# Interface changes in an antibody Fv against a BON domain-containing protein

The binder covers a surface formed by two helical stretches and neighbouring loops of a BON domain-containing protein from Actinomycetes. This surface mixes acidic and basic side chains with proline, glycine and aliphatic residues.

Target sequence: MERYEITVDSPVGPLALEALEGFEVVEISGGHSRLVGSVIDQAAFHGMLNRLHDLRLEIVEIHRMDDT

Starting Fv: VH: EVQLLESGGGLVQPGGSLRLSCAASGFTIGSYTMSWVRQAPGKGLEWVSSIRGYSNKTYYADSVKGRFTISRDNSKNTLYLQMNSLRAEDTAVYYCARIGPPDEEEGGALVVWGQGTTVTVSS VL: QAVLTQPASLSASPGASASLTCTLRSGINVGYRGIYWYQQKPGSPPQYLLRYLSDSLKQQGSGVPSRFSGSKDASANAGILLISGLQSEDEADYYCMIGGAKGDVFGGGTKLTVL

Backbone model:
Amino acid sequence: MERYEITVDSPVGPLALEALEGFEVVEISGGHSRLVGSVIDQAAFHGMLNRLHDLRLEIVEIHRMDDT
Amino acid sequence: EVQLLESGGGLVQPGGSLRLSCAASGFTIGSYTMSWVRQAPGKGLEWVSSIRGYSNKTYYADSVKGRFTISRDNSKNTLYLQMNSLRAEDTAVYYCARIGPPDEEEGGALVVWGQGTTVTVSS
Amino acid sequence: QAVLTQPASLSASPGASASLTCTLRSGINVGYRGIYWYQQKPGSPPQYLLRYLSDSLKQQGSGVPSRFSGSKDASANAGILLISGLQSEDEADYYCMIGGAKGDVFGGGTKLTVL
């Protein structure tokens, strides 16, 4: 299971978050949302990217997080 | 009531320029992704350009890249499309539309449309 | 090859069902894309009908009758708009769309005739 931090270019609230299973909004600032969550494998990661795309959310940054 | 009203269409020769306007009412335009969509006579819908809410990043269809510029003036609550180097194939009704924000029920959809303004490029 | 392909026309009888297809180009998997549908009547701008990604991730447009529904045919790589209980006012042009942060793509449209 891999943890990611994803910044998107729009505010993300409860309805949009329902489509992004396994992620939480940790910050909304300047019209951007910072999301943190885990994906189980590469197929789940691609599915999440497609859901962001379908909601017209542009990814600004993706960071893989360390579990230290 | 949320409304969009296009203006600025007309008859122009090939190589000419026009600026389309889309006046918004009932909402603040700067927080929304806005799009121009065109429809040639008897043809289907074609996405032309979008400007992102908050970031103001702009995107263009390949058919108009380098010739068209989307912009907005938040103080006038108005979206613009500057069209340069017009060609016969740019002849269409031009609609402006608002994309539903992701945290609305109709998120991602083109729900609010104007009535369109007609651009004719002809010799 | 067009990104989204729709048949140019379709006819169906009042009270019947119409199944409008939107086939994605090879290389784009319909299972991973939300399909948006729009209705357009002569002289009017398009109207949003619905979006379908899956049965759990679908959305009906405000005021759109429940006889309009979306689905997918994975074997055909196609989105489907089903209109049941056809009425004369359903005669219109129908467009599918896939959206994205960097641009939208529409199908060529299907003219539905109810006769």
């Amino acid at each position: 299971m891999e943890r990611y931090e994803i910044t998107v270019d729009s505010p993300v609230g409860p309805l949009a978050l329902e489509a992004l299973e396994g992620f939480e909004v940790v910050e909304i600032s300047g019209g951007h949302s910072r999301l943190v969550g885990s994906v189980i494998d590469q197929a789940a990661f691609h599915g999440m990217l497609n859901r962001l795309h379908d909601l017209r959310l542009e990814i600004v940054e993706i960071h893989r997080m360390d579990d230290t | 009531e949320v409304q969009l009203l296009e203006s600025g269409g007309g008859l122009v020769q090939p190589g000419g320029s026009l600026r389309l306007s889309c006046a918004a009412s009932g909402f603040t335009i700067g927080s929304y992704t806005m799009s121009w969509v065109r429809q040639a006579p008897g043809k289907g819908l074609e996405w032309v350009s979008s400007i992102r809410g908050y970031s103001n990043k702009t995107y263009y269809a390949d058919s108009v890249k380098g010739r068209f510029t989307i912009s907005r003036d938040n103080s006038k609550n108005t979206l613009y499309l500057q069209m340069n180097s017009l060609r016969a194939e740019d002849t269409a009704v031009y609609y402006c539309a608002r994309i539903g924000p992701p945290d609305e029920e109709e998120g991602g959809a083109l729900v609010v449309w104007g009535q369109g303004t007609t651009v004719t490029v002809s010799s | 090859q067009a990104v989204l392909t729709q048949p140019a026309s379709l006819s169906a009888s009042p009270g019947a069902s119409a199944s409008l297809t939107c086939t994605l180009r090879s290389g784009i998997n319909v299972g991973y894309r939300g399909i948006y549908w729009y209705q357009q009547k002569p002289g009017s701008p398009p109207q949003y009908l619905l979006r379908y990604l899956s049965d759990s991730l679908k959305q009906q447009g405000s005021g759109v009758p429940s006889r309009f529904s979306g689905s997918k045919d994975a074997s055909a790589n196609a989105g489907i708009l089903l209109i049941s209980g056809l009425q004369s006012e359903d005669e219109a042009d129908y467009y599918c769309m896939i959206g994205g942060a960097k641009g939208d793509v529409f199908g060529g449209g299907t003219k539905l005739t109810v006769l």

All structures are models, and every effect on binding is computed from them rather than measured. Residues are numbered sequentially along each chain, not by an antibody convention. Each candidate is made from, and compared with, the parent, meaning the best design up to that point.

## Heavy-chain T33I

T33I replaces a CDR-H1 threonine that has no steady contact with the target. The predicted verdict is improved binding, and the change is carried forward. The isoleucine only grazes target Arg56, but heavy-chain Arg52 now rests against target Glu58, and the backbone of light-chain Gly100 hydrogen-bonds to target Arg56. A larger, nonpolar branched residue may help seat this target loop.

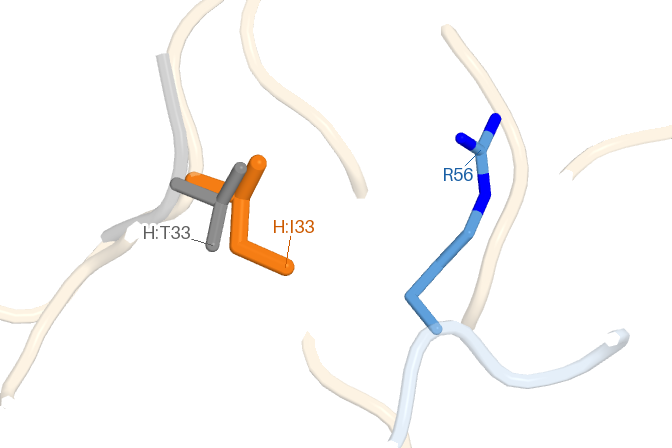
Heavy-chain T33I beside target Arg56, with the old side chain gray, the new one orange and the target residue blue. The close-ups each come from a single predicted structure, whose polar contacts are dashed; the discussion ignores those that don't recur across predictions.

## Light-chain Y32A/D104Y

Y32A truncates a CDR-L1 tyrosine that brushes target Asn50 and Asp54, while D104Y replaces a CDR-L3 aspartate salt-bridged to target Arg56. Carrying both, the binder is predicted to be severely impaired relative to the parent, which is retained. The complex cannot be modelled reliably. Loss of the charge pair, the CDR-L1 ring or both could be responsible.

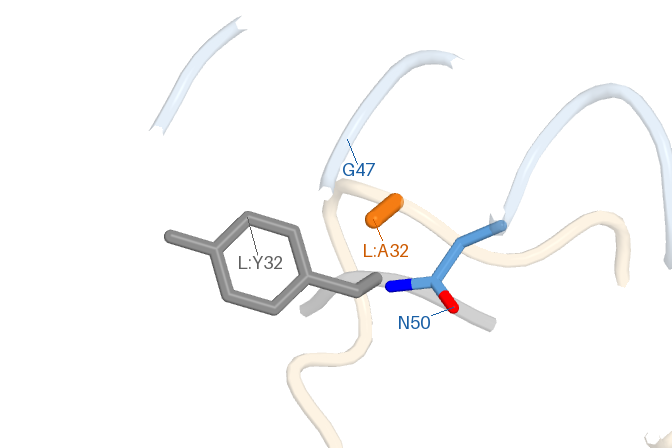
Light-chain Y32A with target Gly47 and Asn50.

## Heavy-chain I33W/light-chain G100D

I33W enlarges the heavy-chain isoleucine grazing target Arg56, and G100D adds an acid at the light-chain glycine whose backbone bonds to that arginine. In silico, the pair should sharply lower affinity, and it is set aside. No dependable binding geometry emerges. Crowding around the arginine is plausible, although neither change is isolated.

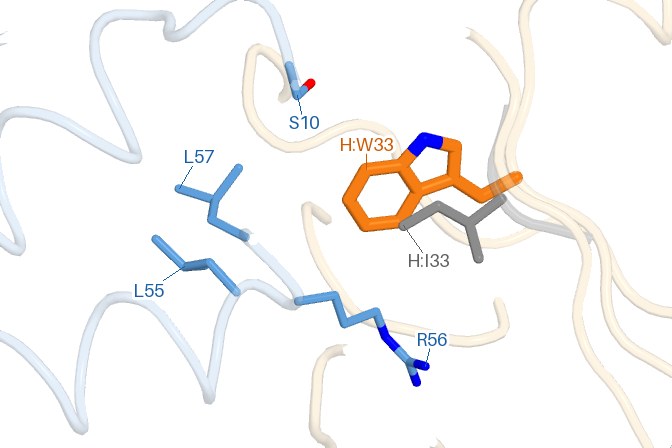
Heavy-chain I33W with target Ser10, Leu55, Arg56 and Leu57.

## Heavy-chain S55N/light-chain K102N

Asparagines replace a CDR-H2 serine and a CDR-L3 lysine, which lightly touch target Asp9 and Glu58, respectively. Computed binding deteriorates greatly, so the parent stands. Heavy-chain Asn55 brushes target Glu58, light-chain Asn102 has no stable contact, and light-chain Gly100 loses its bond to target Arg56. That loss and the reduced positive charge near the glutamate may both contribute.

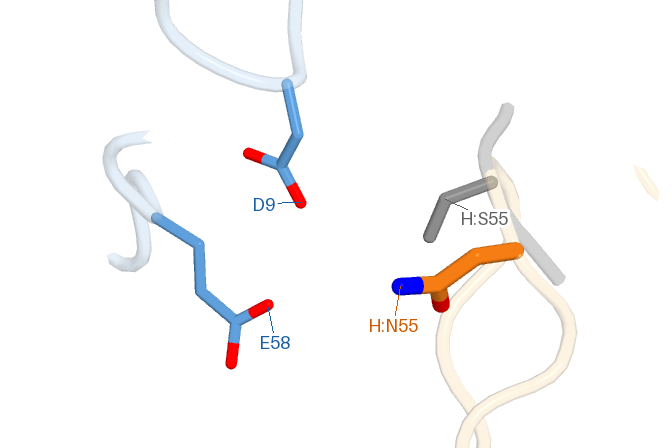
Heavy-chain S55N with target Asp9 and Glu58.

## Heavy-chain E105Y

E105Y places an aromatic ring at a CDR-H3 glutamate that just reaches target Leu15. The modelled verdict is reduced binding, and the glutamate stays. The tyrosine does lie against the leucine, a seemingly suitable hydrophobic pairing, so the contacts do not explain the decline.

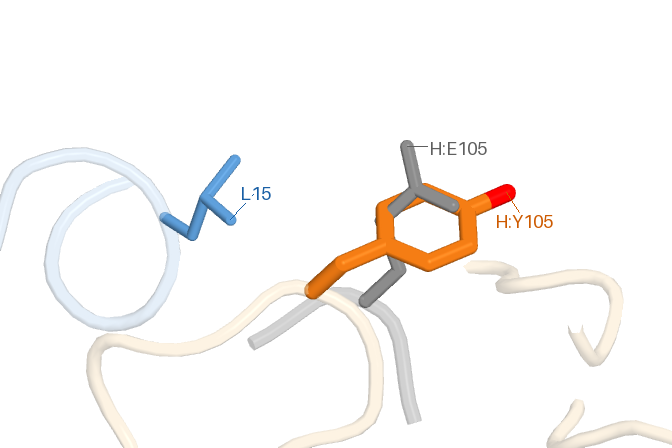
Heavy-chain E105Y with target Leu15.

## Light-chain Y32F

Y32F removes the hydroxyl from the tyrosine that brushes target Asn50 and Asp54. With this change, the binder is essentially unchanged in predicted binding, and the parent is kept. Phenylalanine makes the same marginal contacts, suggesting that the hydroxyl contributes little.

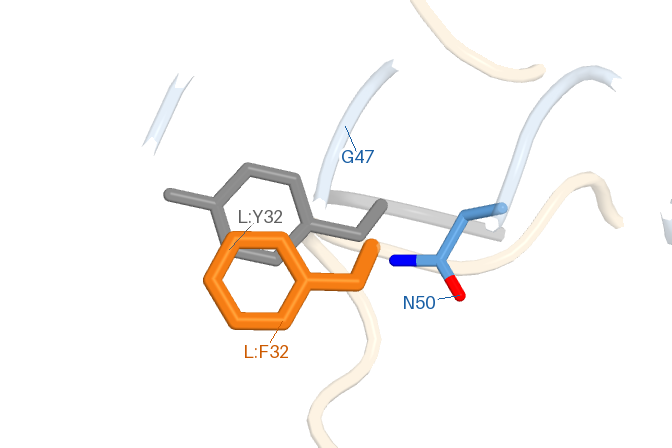
Light-chain Y32F with target Gly47 and Asn50.

## Heavy-chain E104W

E104W substitutes tryptophan for another CDR-H3 glutamate in glancing contact with target Leu15. By computation, it should lower affinity substantially, and it is not adopted. The indole still only skims the leucine, while light-chain Leu53 loses its packing against target Arg51 and light-chain Gly100 its bond to target Arg56. Bulk here may shift the Fv enough to loosen light-chain contacts.

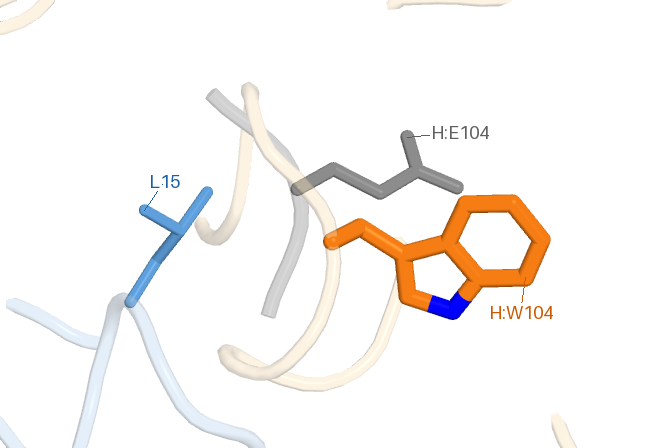
Heavy-chain E104W with target Leu15.

## Heavy-chain Y54L

Y54L exchanges a CDR-H2 tyrosine, which lies against target Pro11 and Gly31, for leucine. Predicted binding weakens, and the parent remains. Leucine keeps the glycine contact but loses the proline. Aromatic rings stack well on proline, and the longer, flatter tyrosine probably spans the two target loops better.

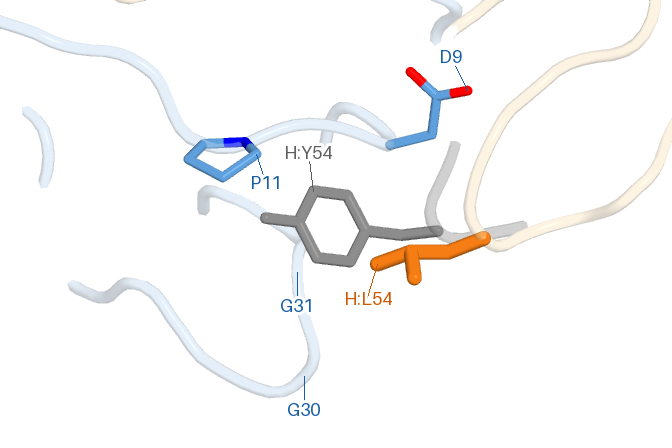
Heavy-chain Y54L with target Asp9, Pro11, Gly30 and Gly31.

## Heavy-chain E104S

E104S substitutes serine for the CDR-H3 glutamate skimming target Leu15. The computed verdict is improved binding, and this candidate becomes the parent. Serine touches the leucine just as lightly, but heavy-chain Pro102 gains packing against target Leu55, and heavy-chain Asp103 against target Ala16. Taken with the tryptophan result, this suggests that a small residue lets its neighbours settle closer to the target.

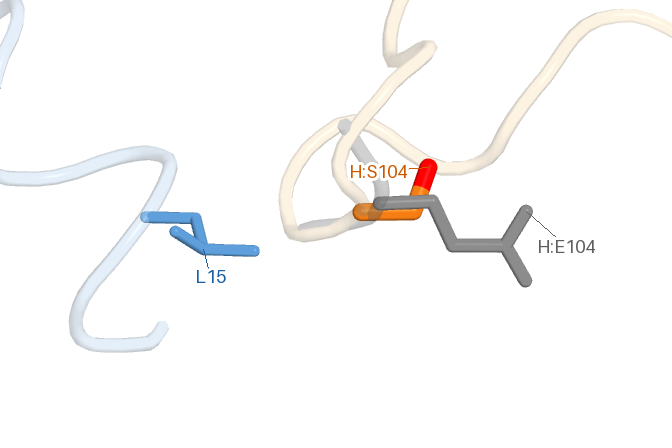
Heavy-chain E104S with target Leu15.

## Heavy-chain Y54G/light-chain Y32F

Y54G removes the heavy-chain ring covering target Pro11 and Gly31, and Y32F trims the light-chain tyrosine near target Asn50 and Asp54. Carrying both, the binder is expected to bind far more weakly, and neither is kept. The phenylalanine rests on target Asn50, but the glycine makes no steady contact, and both CDR-H3 contacts gained with E104S disappear. Because Y32F alone was neutral in an earlier parent, loss of the heavy-chain ring is the likelier cause.

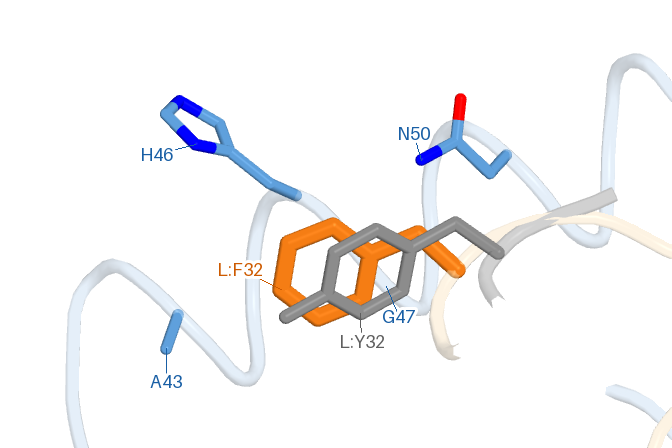
Light-chain Y32F with target Ala43, His46, Gly47 and Asn50.

## Light-chain D104Q

D104Q puts a neutral amide in place of the aspartate paired with target Arg56. In silico, it should reduce affinity severely, so the aspartate stays. The model yields no reliable placement of the Fv. Glutamine can hydrogen-bond but is longer and uncharged, which points to a need for the salt bridge.

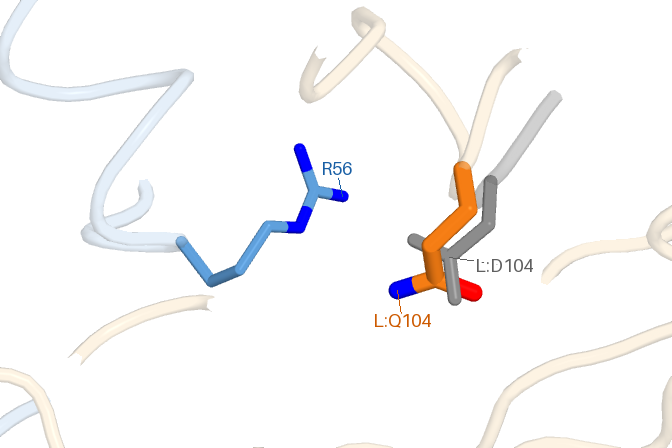
Light-chain D104Q with target Arg56.

## Light-chain D104Y

D104Y, now on its own, replaces the same partner of target Arg56 with tyrosine. Modelled binding falls far below that of the parent, which is retained. The bound arrangement is again uncertain. Both replacements remove the negative charge, their likely shared defect, and this change could suffice to explain the Y32A/D104Y result.

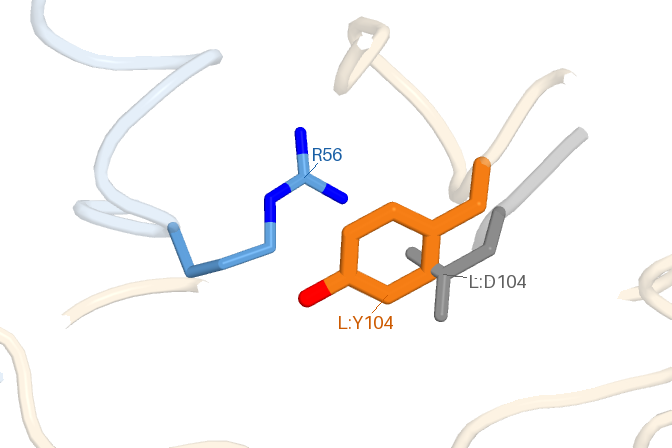
Light-chain D104Y with target Arg56.

## Heavy-chain P102G/light-chain Y32H

P102G removes a CDR-H3 proline nestled against target Ser10, Leu55 and Leu57, while Y32H alters the CDR-L1 ring brushing target Asn50 and Asp54. The predicted verdict is greatly reduced binding, and the parent stands.

The histidine keeps those light contacts, and the glycine forms a backbone-to-backbone hydrogen bond with target Gly13. Heavy-chain Asp103 and Glu105 gain packing against target Pro11 and Leu15, respectively. However, that aspartate loses its packing against target Gly13 and its bonds to the backbone of target Gly13 and Leu15. Rearrangement of a more flexible CDR-H3 is a plausible cost, though the two changes are not separated.

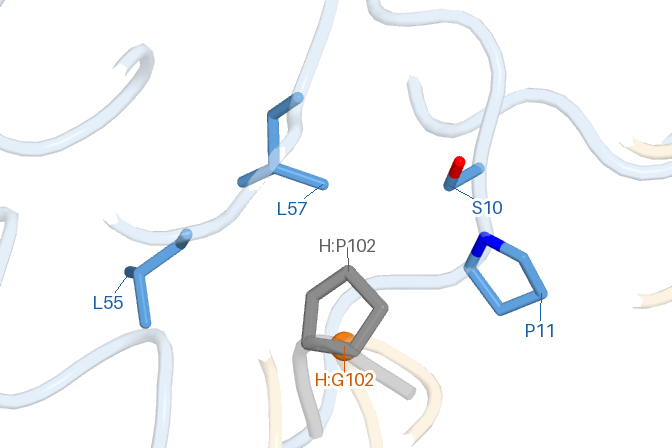
Heavy-chain P102G with target Ser10, Pro11, Leu55 and Leu57.

## Light-chain G99Q

G99Q adds a side chain to a CDR-L3 glycine that grazes target His53, Asp54 and Arg56. With it, the binder is strongly impaired in computed binding, and the glycine stays. The glutamine lies against target His53 and Arg56, bonds through its backbone to that histidine, and hydrogen-bonds to the backbone of target Asp54. Meanwhile, heavy-chain Asp103 loses its packing against target Ala16, and light-chain Leu53 against target Arg51. The added bulk may gain local contacts by displacing the wider interface.

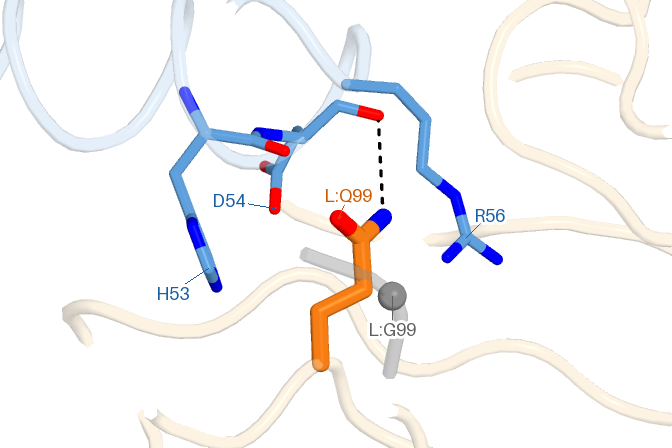
Light-chain G99Q with target His53, Asp54 and Arg56.

## Heavy-chain K57R

K57R substitutes arginine for a CDR-H2 lysine salt-bridged to target Glu58. In silico, it should not appreciably alter affinity, and the lysine is kept. Arginine forms the same bridge, so positive charge appears to matter more than the group that carries it.

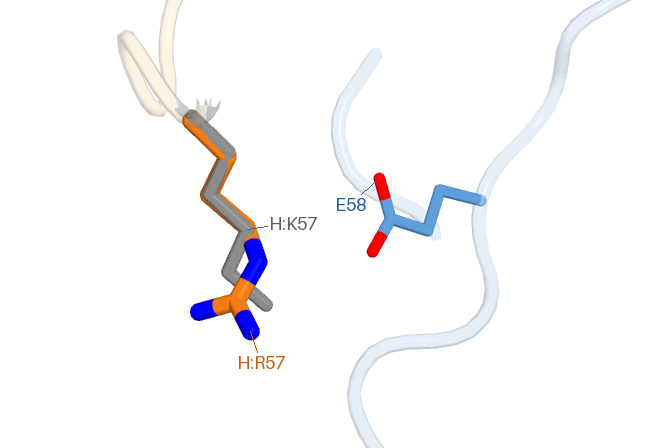
Heavy-chain K57R with target Glu58.

## Light-chain Y32W/G100A

Y32W enlarges the ring brushing target Asn50 and Asp54, and G100A adds a methyl group to the glycine whose backbone bonds to target Arg56. Predicted binding improves over the parent, and both changes are carried forward. Light-chain Trp32 makes a backbone hydrogen bond to target Arg51, while light-chain Ala100 preserves the existing bond. Tryptophan may reposition CDR-L1 and alanine may stiffen CDR-L3, but neither can be credited alone.

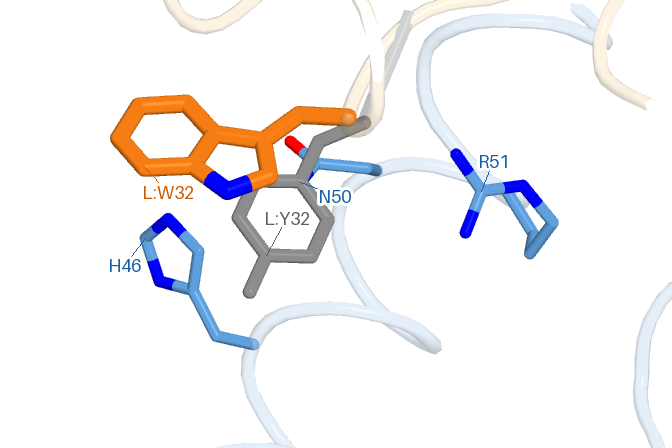
Light-chain Y32W with target His46, Asn50 and Arg51.

## Heavy-chain I99Y/light-chain G99Y

Tyrosines replace the CDR-H3 isoleucine resting against target Arg56 and the CDR-L3 glycine grazing target His53, Asp54 and Arg56. The computed verdict is much weaker binding, and the parent is retained. No trustworthy complex is obtained. Two large rings probably overfill the space around the arginine, although their separate effects are unknown.

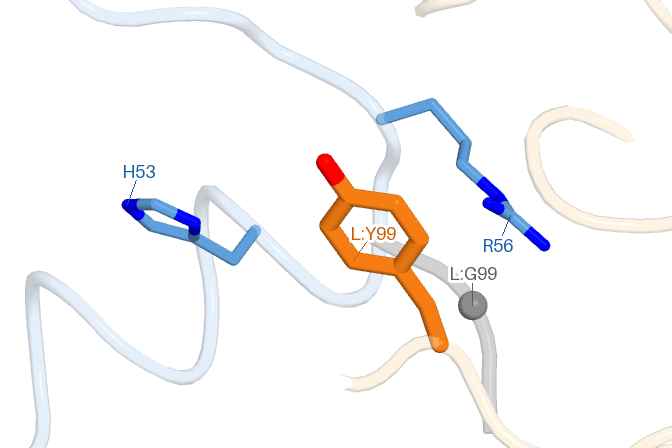
Light-chain G99Y with target His53 and Arg56.

## Resulting design and interface preferences

The best design carries heavy-chain T33I/E104S and light-chain Y32W/G100A. It is predicted to bind far better than the starting Fv, and its interface is modelled with confidence.

Final Fv: VH: EVQLLESGGGLVQPGGSLRLSCAASGFTIGSYIMSWVRQAPGKGLEWVSSIRGYSNKTYYADSVKGRFTISRDNSKNTLYLQMNSLRAEDTAVYYCARIGPPDSEEGGALVVWGQGTTVTVSS VL: QAVLTQPASLSASPGASASLTCTLRSGINVGWRGIYWYQQKPGSPPQYLLRYLSDSLKQQGSGVPSRFSGSKDASANAGILLISGLQSEDEADYYCMIGAAKGDVFGGGTKLTVL

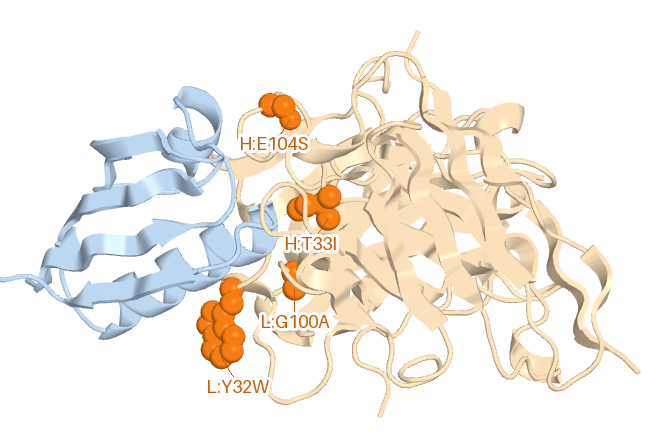
The whole final complex, with the target pale blue, the binder pale orange and side chains that differ from the start as orange spheres.

The predictions favour a binder organised around target Arg56, with aspartate at light-chain 104 to pair with it and isoleucines at heavy-chain 33 and 99 alongside. Basic residues meet the target's acids: heavy-chain Arg52 bridges target Asp9 and Glu58, lysine or arginine at heavy-chain 57 pairs with target Glu58, and light-chain Arg33 pairs with target Asp54.

They also favour tyrosine at heavy-chain 54, across target Pro11 and Gly31. In CDR-H3, heavy-chain Pro102 supplies packing and Asp103 bonds to the target backbone at the start of a helix, with a small residue preferred at heavy-chain 104. Light-chain Trp32 and Ala100 are favoured as a pair, and light-chain 99 is best left as glycine.

The models disfavour neutralising light-chain Asp104, crowding target Arg56, removing the ring at heavy-chain 54 and placing large aromatics at heavy-chain 104 or 105. Extra contacts at one position are a poor guide when contacts elsewhere are lost.